Designing a nanobody against 3-methylmercaptopropionyl-CoA ligase

Target, bacterial 3-methylmercaptopropionyl-CoA ligase (possibly a single domain): MGYFDEDGFLYLCDRAKDMIISGGVNIYPAEIEGELAKMPGVADCAVFGIPDEEYGEAVCAVVQPMPGIELSEAEVKAFLRGQVAGYKVPKRVDLAAELPREDSGKIFKRKLREPFWAGMERRI

Starting nanobody, numbered sequentially like the target: QVQLQESGGGLVQAGGSLRLSCAVSGIISSIALMYWYRQAPGKQRELVAIIFRSGLIFYADSAKGRFTISRDNTKNTVYLQMDNLKPEDTAVYYCNAATEYGSYWGQGTQVTVSS

In silico complex, binder last:
């Protein structure tokens, strides 16, 4: 179960909207995305929160492999486990040949994230 | 629950070659990545090479063109072939196996390259 609260207000608005709250702990997608950008075979990625019955939110990553490269969820998780604290390792990793983009060229995270939250009340 | 044992280190003259071995036992099917790292005295541990379960291979810049990572699934062993060795390659070399749930280290093998 997620909220927008006063803690998010102390950060830049974009950070506050992008923040994941898992089990009461703040997780910032940019940290995980930064490590994935260093992972061999990864062309791009997006990290965001998804609903989780136990922790309210869980970390999800969508990873675009470089052309001709196959990566698995297990490989992505294993790489990240060596780079970030265990609770920041995504619970779910999806591989995608392409990531949706806005007109600006930026990854359109909302399009990736929204299906996981469909039918749920937004908590702010 | 993975156990790793490195071997093949030793003293070698500059320009020479060594082949390091990393024997793997335990729950091998859980291993997603295998690494070679090295650590020289007074320096931080640095990546040398990665081999993915899928077969994708990556080399650090310091290793490209001189080192080759490979594996032999019949022996459950990962190798690091090191050619044209230089004194700056002197370090303890470690293998590491990474799973979704944790990583496992060997005890390391010393490589010393004399000028």

All the structures and binding effects described here are predicted by computation, not measured.

Step 1. What happens with tyrosine in place of the binder's Leu56 in CDR2 and tryptophan in place of Glu100 in CDR3?

Prediction: The variant binds far more weakly than its parent, the starting design, and has no reliable pose. Leu56 lay against target Pro40 and Ile69, while Glu100 rested on target Ala74 and Lys77 and made a backbone hydrogen bond to Arg81. Both replacements are bulkier, and either could be responsible.

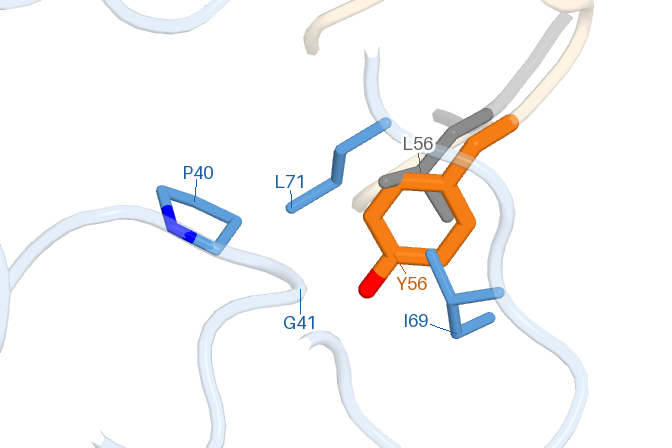
Tyrosine in place of Leu56 beside target Pro40, Gly41, Ile69 and Leu71, with the old side chain gray, the new one orange and target residues blue. These views use one predicted model apiece and draw its polar contacts as dashes; the description keeps to bonds found in a majority of the models.

Step 2. How does CDR1 respond to serine in place of Ala32 and aspartate in place of Leu33?

Prediction: Binding is much weaker, with no dependable placement. Ala32 sat against Ala74 and Glu75 of the target helix, and Leu33 covered its Ala78 and Phe79. Burying a charge on that nonpolar patch is probably costly, though serine may contribute too.

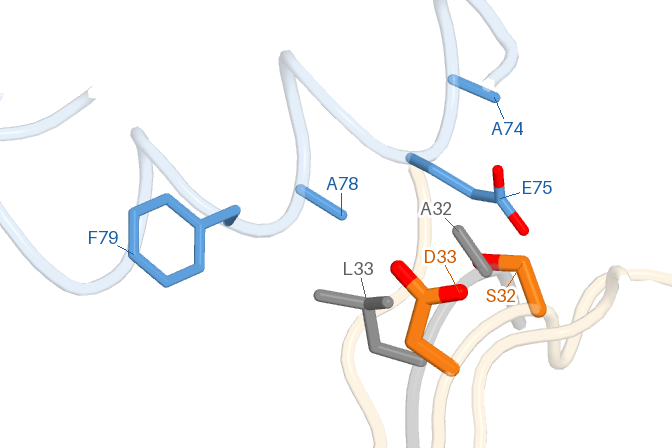
Serine in place of Ala32 and aspartate in place of Leu33, overlaid on the parent's pose near target Ala74, Glu75, Ala78 and Phe79.

Step 3. What follows from aspartate in place of Gly102 and threonine in place of Ser103, both in CDR3?

Prediction: This variant binds more tightly and becomes the parent. Ser103 had no lasting contact, whereas threonine, with its extra methyl group, rests against target Arg81. Asp102 only grazes that arginine, as glycine did, although its negative charge may suit the neighborhood. Either substitution could supply the gain.

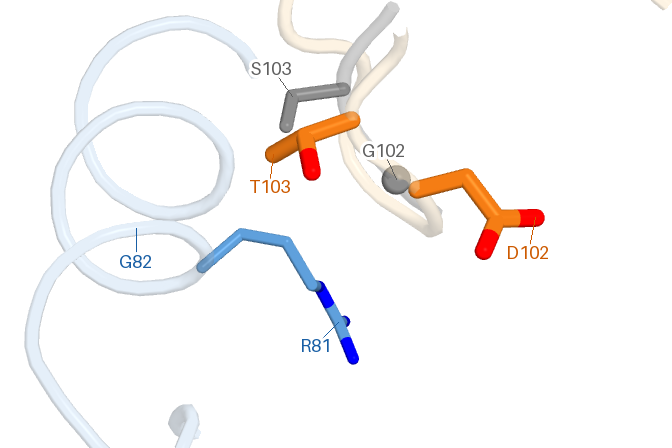
Aspartate in place of Gly102 and threonine in place of Ser103, with target Arg81 and Gly82.

Step 4. Does tyrosine in place of Phe58 in CDR2 make a difference?

Prediction: Binding tightens, and the substitution is carried forward. Both rings lie against target Pro40, a common pairing of aromatic ring and proline. The added hydroxyl may suit a partly exposed position, but the unchanged contacts do not explain the improvement.

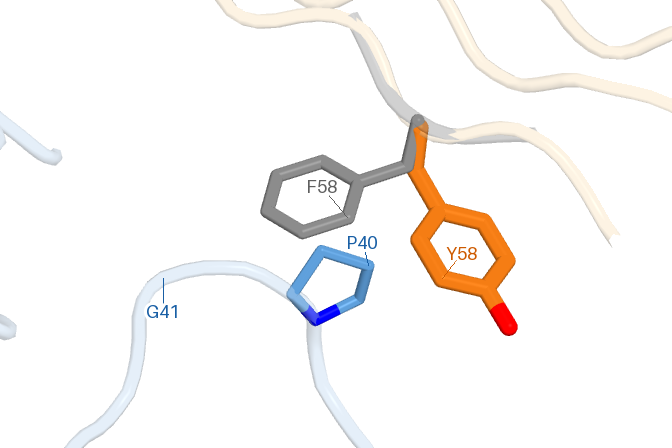
Tyrosine in place of Phe58, with target Pro40 and Gly41.

Step 5. What about histidine in place of Phe52 in CDR2 and leucine in place of Tyr101 in CDR3?

Prediction: Affinity drops sharply. Phe52 nestled among target Met39, Pro40, Leu71 and Glu75, but the smaller, more polar histidine keeps only Pro40 and Leu71. Leu101 brushes target Arg81 much as tyrosine did. The binder shifts, and its Ala32 and Leu33 lose part of their hold on the helix. New contacts, including a salt bridge from binder Arg53 to target Glu75, apparently cannot compensate.

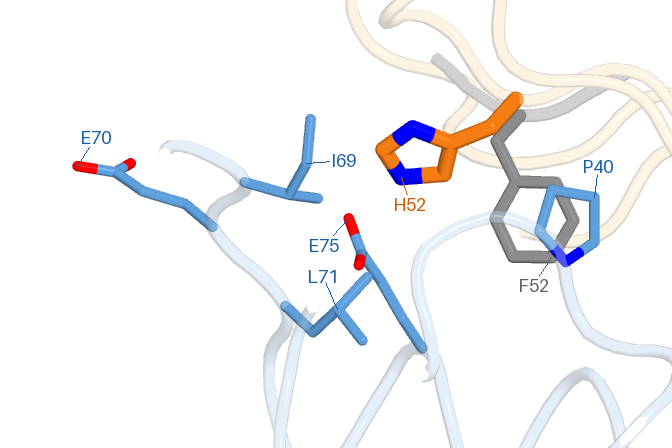
Histidine in place of Phe52, with the parent overlaid on the new pose near target Pro40, Ile69, Glu70, Leu71 and Glu75.

Step 6. How does serine in place of Ala32 fare alongside histidine in place of Tyr101?

Prediction: The pair binds far more weakly. Ser32 keeps alanine's contact with target Glu75 but loses Ala74, while His101 makes a backbone hydrogen bond to target Arg81, which tyrosine only skimmed. A hydroxyl may fit poorly at position 32, although losing the tyrosine could also matter.

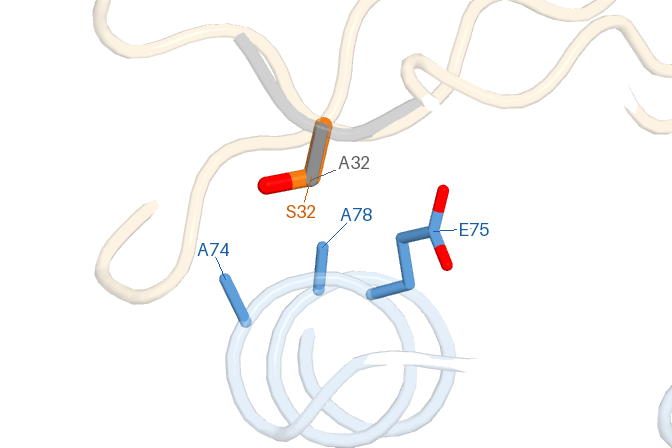
Serine in place of Ala32, with target Ala74, Glu75 and Ala78.

Step 7. What does threonine in place of Ala32 do on its own?

Prediction: Binding weakens greatly, and no convincing pose remains. Alanine's methyl group fitted against target Ala74 and Glu75. Together with the serine variants, this suggests a snug spot that accepts extra bulk or polarity poorly.

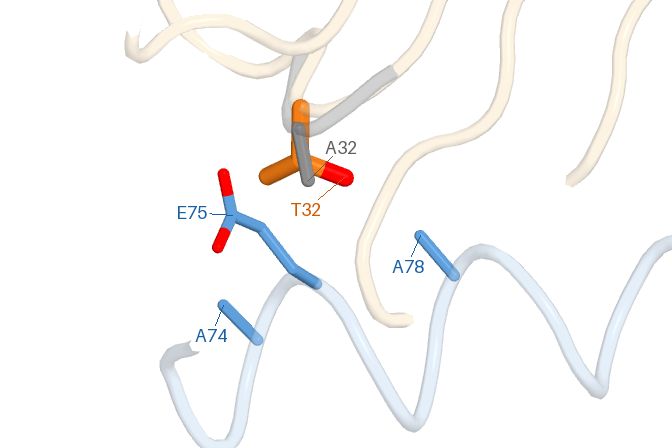
Threonine in place of Ala32, with target Ala74, Glu75 and Ala78.

Step 8. What is the effect of isoleucine in place of Leu33 and aspartate in place of Glu100?

Prediction: Binding is about the same, and the parent stays. Ile33 still covers target Ala78 and Phe79 but loses the parent's contact with Glu75. The shorter Asp100 keeps target Ala74, Lys77 and the backbone bond to Arg81, without glutamate's salt bridge to Lys77. Elsewhere, binder Ser54 gains a hydrogen bond to the target's Glu70 backbone, and Phe52 leaves target Leu71. Preserving each side chain's character seems to be enough here.

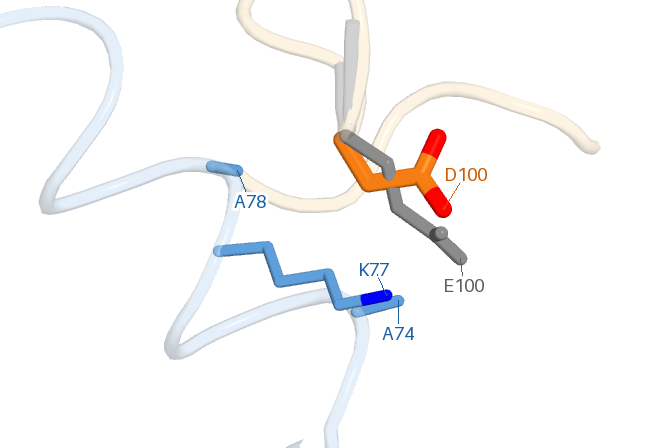
Aspartate in place of Glu100, with target Ala74, Lys77 and Ala78.

Step 9. What comes of tryptophan in place of Tyr35 in CDR1 and asparagine in place of Ser54 in CDR2?

Prediction: The variant is a much weaker binder, and its position is uncertain. Tyr35 lightly touched target Ala78 and Phe79, while Ser54 hydrogen-bonded to target Glu75 through both backbone and side chain. Either larger residue might crowd the interface.

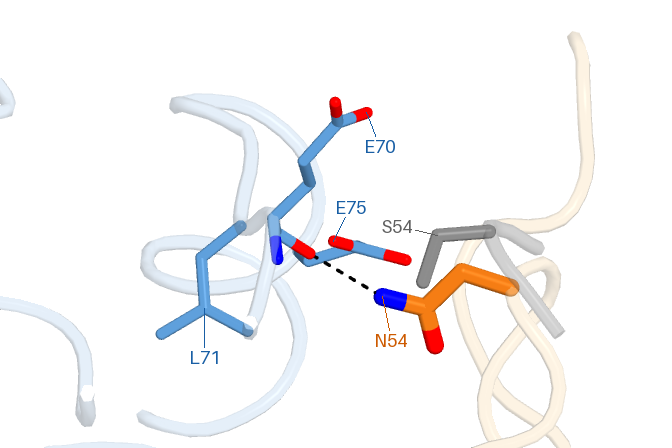
Asparagine in place of Ser54, with target Glu70, Leu71 and Glu75.

Step 10. And with isoleucine in place of Tyr35 and histidine in place of Ser54?

Prediction: Binding falls far below the parent's. Ile35 loses tyrosine's light touch on the helix. His54 lies against target Leu71 and Glu75 and bonds to the Pro40 backbone, but gives up serine's side-chain bond to Glu75. Binder Phe52 loses target Leu71, and binder Glu100 approaches the like-charged target Glu73. Histidine's new contacts may come at its neighbors' expense.

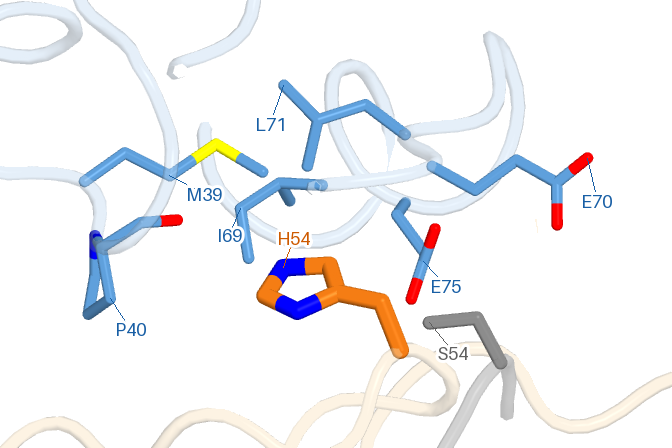
Histidine in place of Ser54, with target Met39, Pro40, Ile69, Glu70, Leu71 and Glu75.

Step 11. What happens with serine in place of Phe52 alone?

Prediction: Affinity falls steeply, and the binder finds no trustworthy pose. Serine cannot fill the space the ring occupied among target Met39, Pro40, Leu71 and Glu75. Consistent with the histidine variant, this largely hydrophobic site appears to need a large nonpolar side chain.

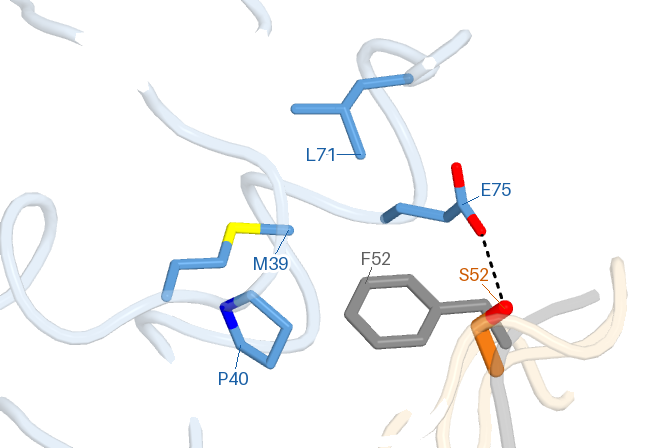
Serine in place of Phe52, with target Met39, Pro40, Leu71 and Glu75.

Step 12. How does tryptophan in place of Tyr35 combine with histidine in place of Ser54?

Prediction: Much weaker binding results, without a settled pose. The parent's Tyr35 bordered target Ala78 and Phe79, and its Ser54 held target Glu75. Added bulk is a plausible cause, but neither substitution is isolated.

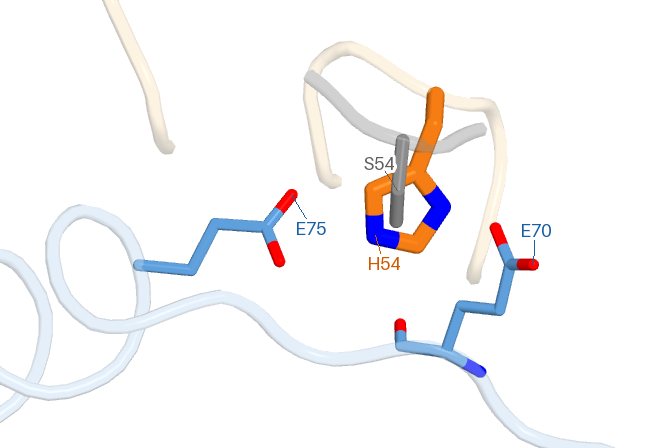
Histidine in place of Ser54, with target Glu70 and Glu75.

Step 13. What about isoleucine in place of Tyr35 and tyrosine in place of Asp102?

Prediction: This pair binds much more weakly. Ile35 no longer reaches target Ala78 or Phe79, and Tyr102 grazes target Arg81 as aspartate did. Binder Ile50 moves from target Pro40 to Phe79, Leu33 and Phe52 lose contacts, and Glu100 again nears target Glu73. Since Ser54 is intact this time, Tyr35 may help position its neighbors, though losing Asp102's charge could also count.

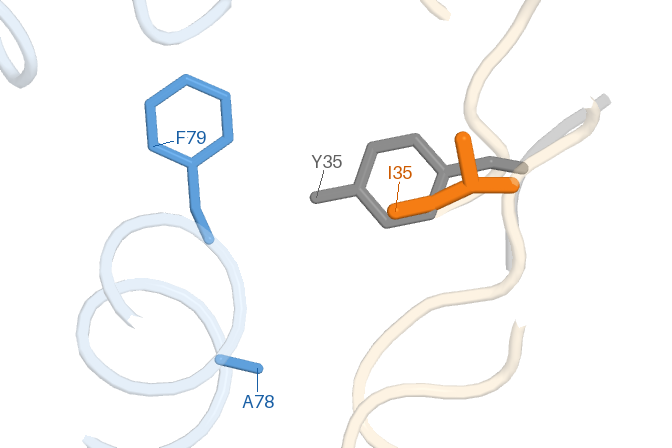
Isoleucine in place of Tyr35, with target Ala78 and Phe79.

Step 14. What does asparagine in place of Ser54 do by itself?

Prediction: It weakens binding greatly and leaves no credible pose, so the step 9 result need not depend on tryptophan. Asparagine can form hydrogen bonds, but serine's short hydroxyl probably offers the right reach to target Glu75.

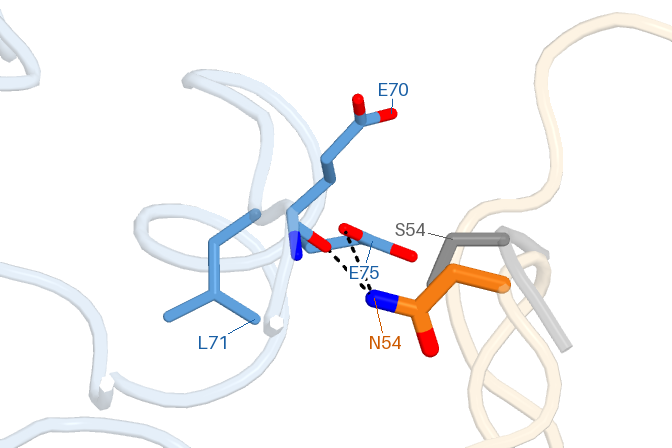
Asparagine in place of Ser54, with target Glu70, Leu71 and Glu75.

Step 15. What follows from threonine in place of Ile28 in CDR1 and tyrosine in place of Leu56?

Prediction: The variant binds more tightly and takes over as parent. Tyr56 keeps leucine's contacts with target Pro40 and Ile69 and adds Gly41, while binder Ser54 gains a hydrogen bond to the target's Glu70 backbone. Neither residue at position 28 steadily touches the target, so the broader ring is the likelier contributor, though it is not tested alone. By inference, Trp100 was the likelier problem in step 1.

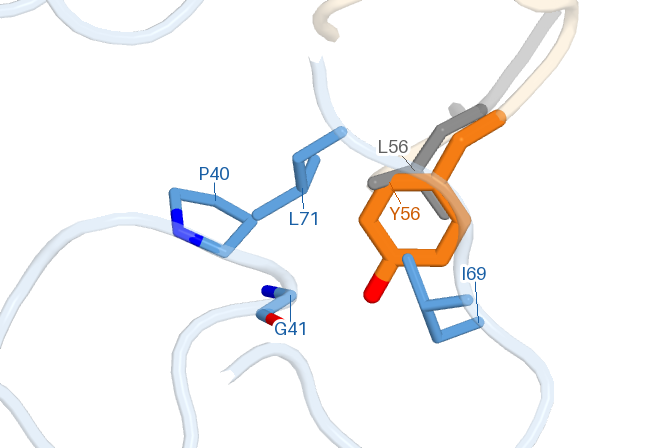
Tyrosine in place of Leu56, with target Pro40, Gly41, Ile69 and Leu71.

Step 16. What is the effect of aspartate in place of Ser29 in CDR1 and isoleucine in place of Thr103?

Prediction: Affinity is essentially unchanged, and neither substitution is kept. Position 29 stays clear of the target with either residue. Ile103 only brushes target Arg81 and Gly82, where threonine rested against Arg81, suggesting some latitude at this edge.

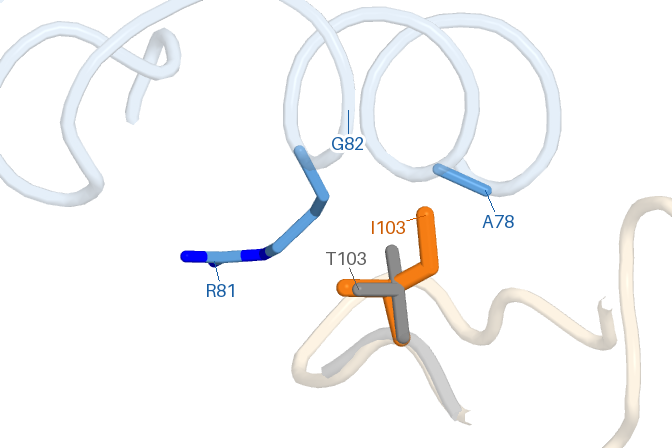
Isoleucine in place of Thr103, with target Ala78, Arg81 and Gly82.

Step 17. How does phenylalanine in place of Leu33 fare with glycine in place of Ser54?

Prediction: Binding is far weaker, with no secure placement. Leu33 fitted against target Glu75, Ala78 and Phe79, where a ring may be too large. Ser54 bonded to target Glu70 and Glu75, and glycine removes its hydroxyl. Either change could account for the loss.

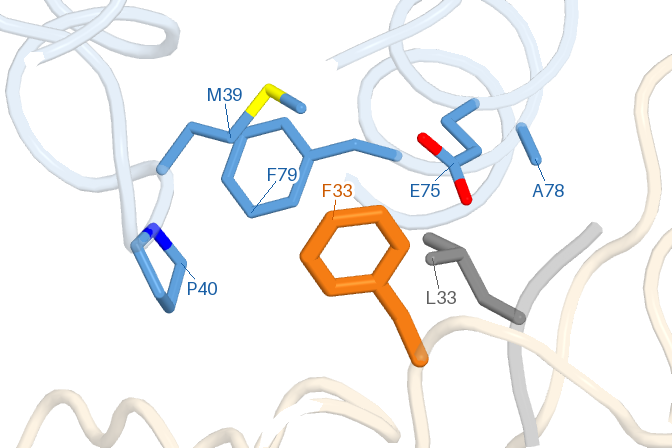
Phenylalanine in place of Leu33, with target Met39, Pro40, Glu75, Ala78 and Phe79.

The best design comes from step 15 and carries Thr28, Tyr56, Tyr58, Asp102 and Thr103. It has a confidently modelled interface and is predicted to bind far more tightly than the starting nanobody.

Final sequence: QVQLQESGGGLVQAGGSLRLSCAVSGITSSIALMYWYRQAPGKQRELVAIIFRSGYIYYADSAKGRFTISRDNTKNTVYLQMDNLKPEDTAVYYCNAATEYDTYWGQGTQVTVSS

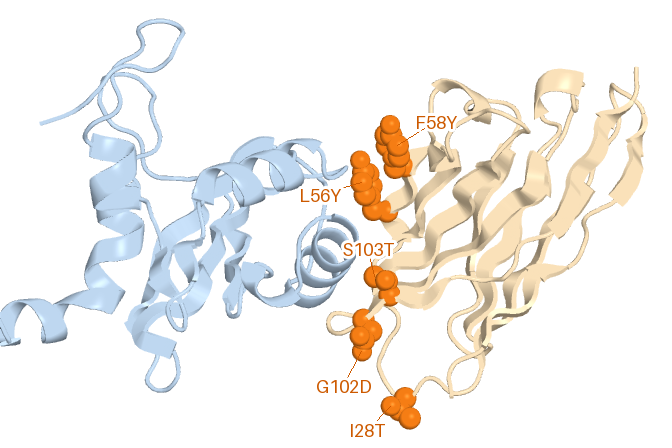
The whole final complex, with the target pale blue, the binder pale orange and side chains that differ from the start as orange spheres.

The predictions favor a binder that spans the target's Pro40 loop and the helix from Ala74 to Gly82. On the loop side, they favor Phe52 against target Met39, Pro40 and Leu71, with Ile50, Tyr56 and Tyr58 gathered around the proline. Small, polar Ser54 and the Arg53 backbone supply hydrogen bonds to target Glu75.

Along the helix, they favor alanine at binder position 32, leucine or isoleucine at 33, and an acidic residue at 100 beside target Lys77. Asp102 and Thr103 together suit the edge near target Arg81.

The clearest substitutions to avoid are threonine at 32, serine at 52 and asparagine at 54, each predicted to weaken binding greatly on its own. Evidence from paired substitutions also argues against a charge or ring at 33, tryptophan at 100, and replacing Tyr35 or Tyr101.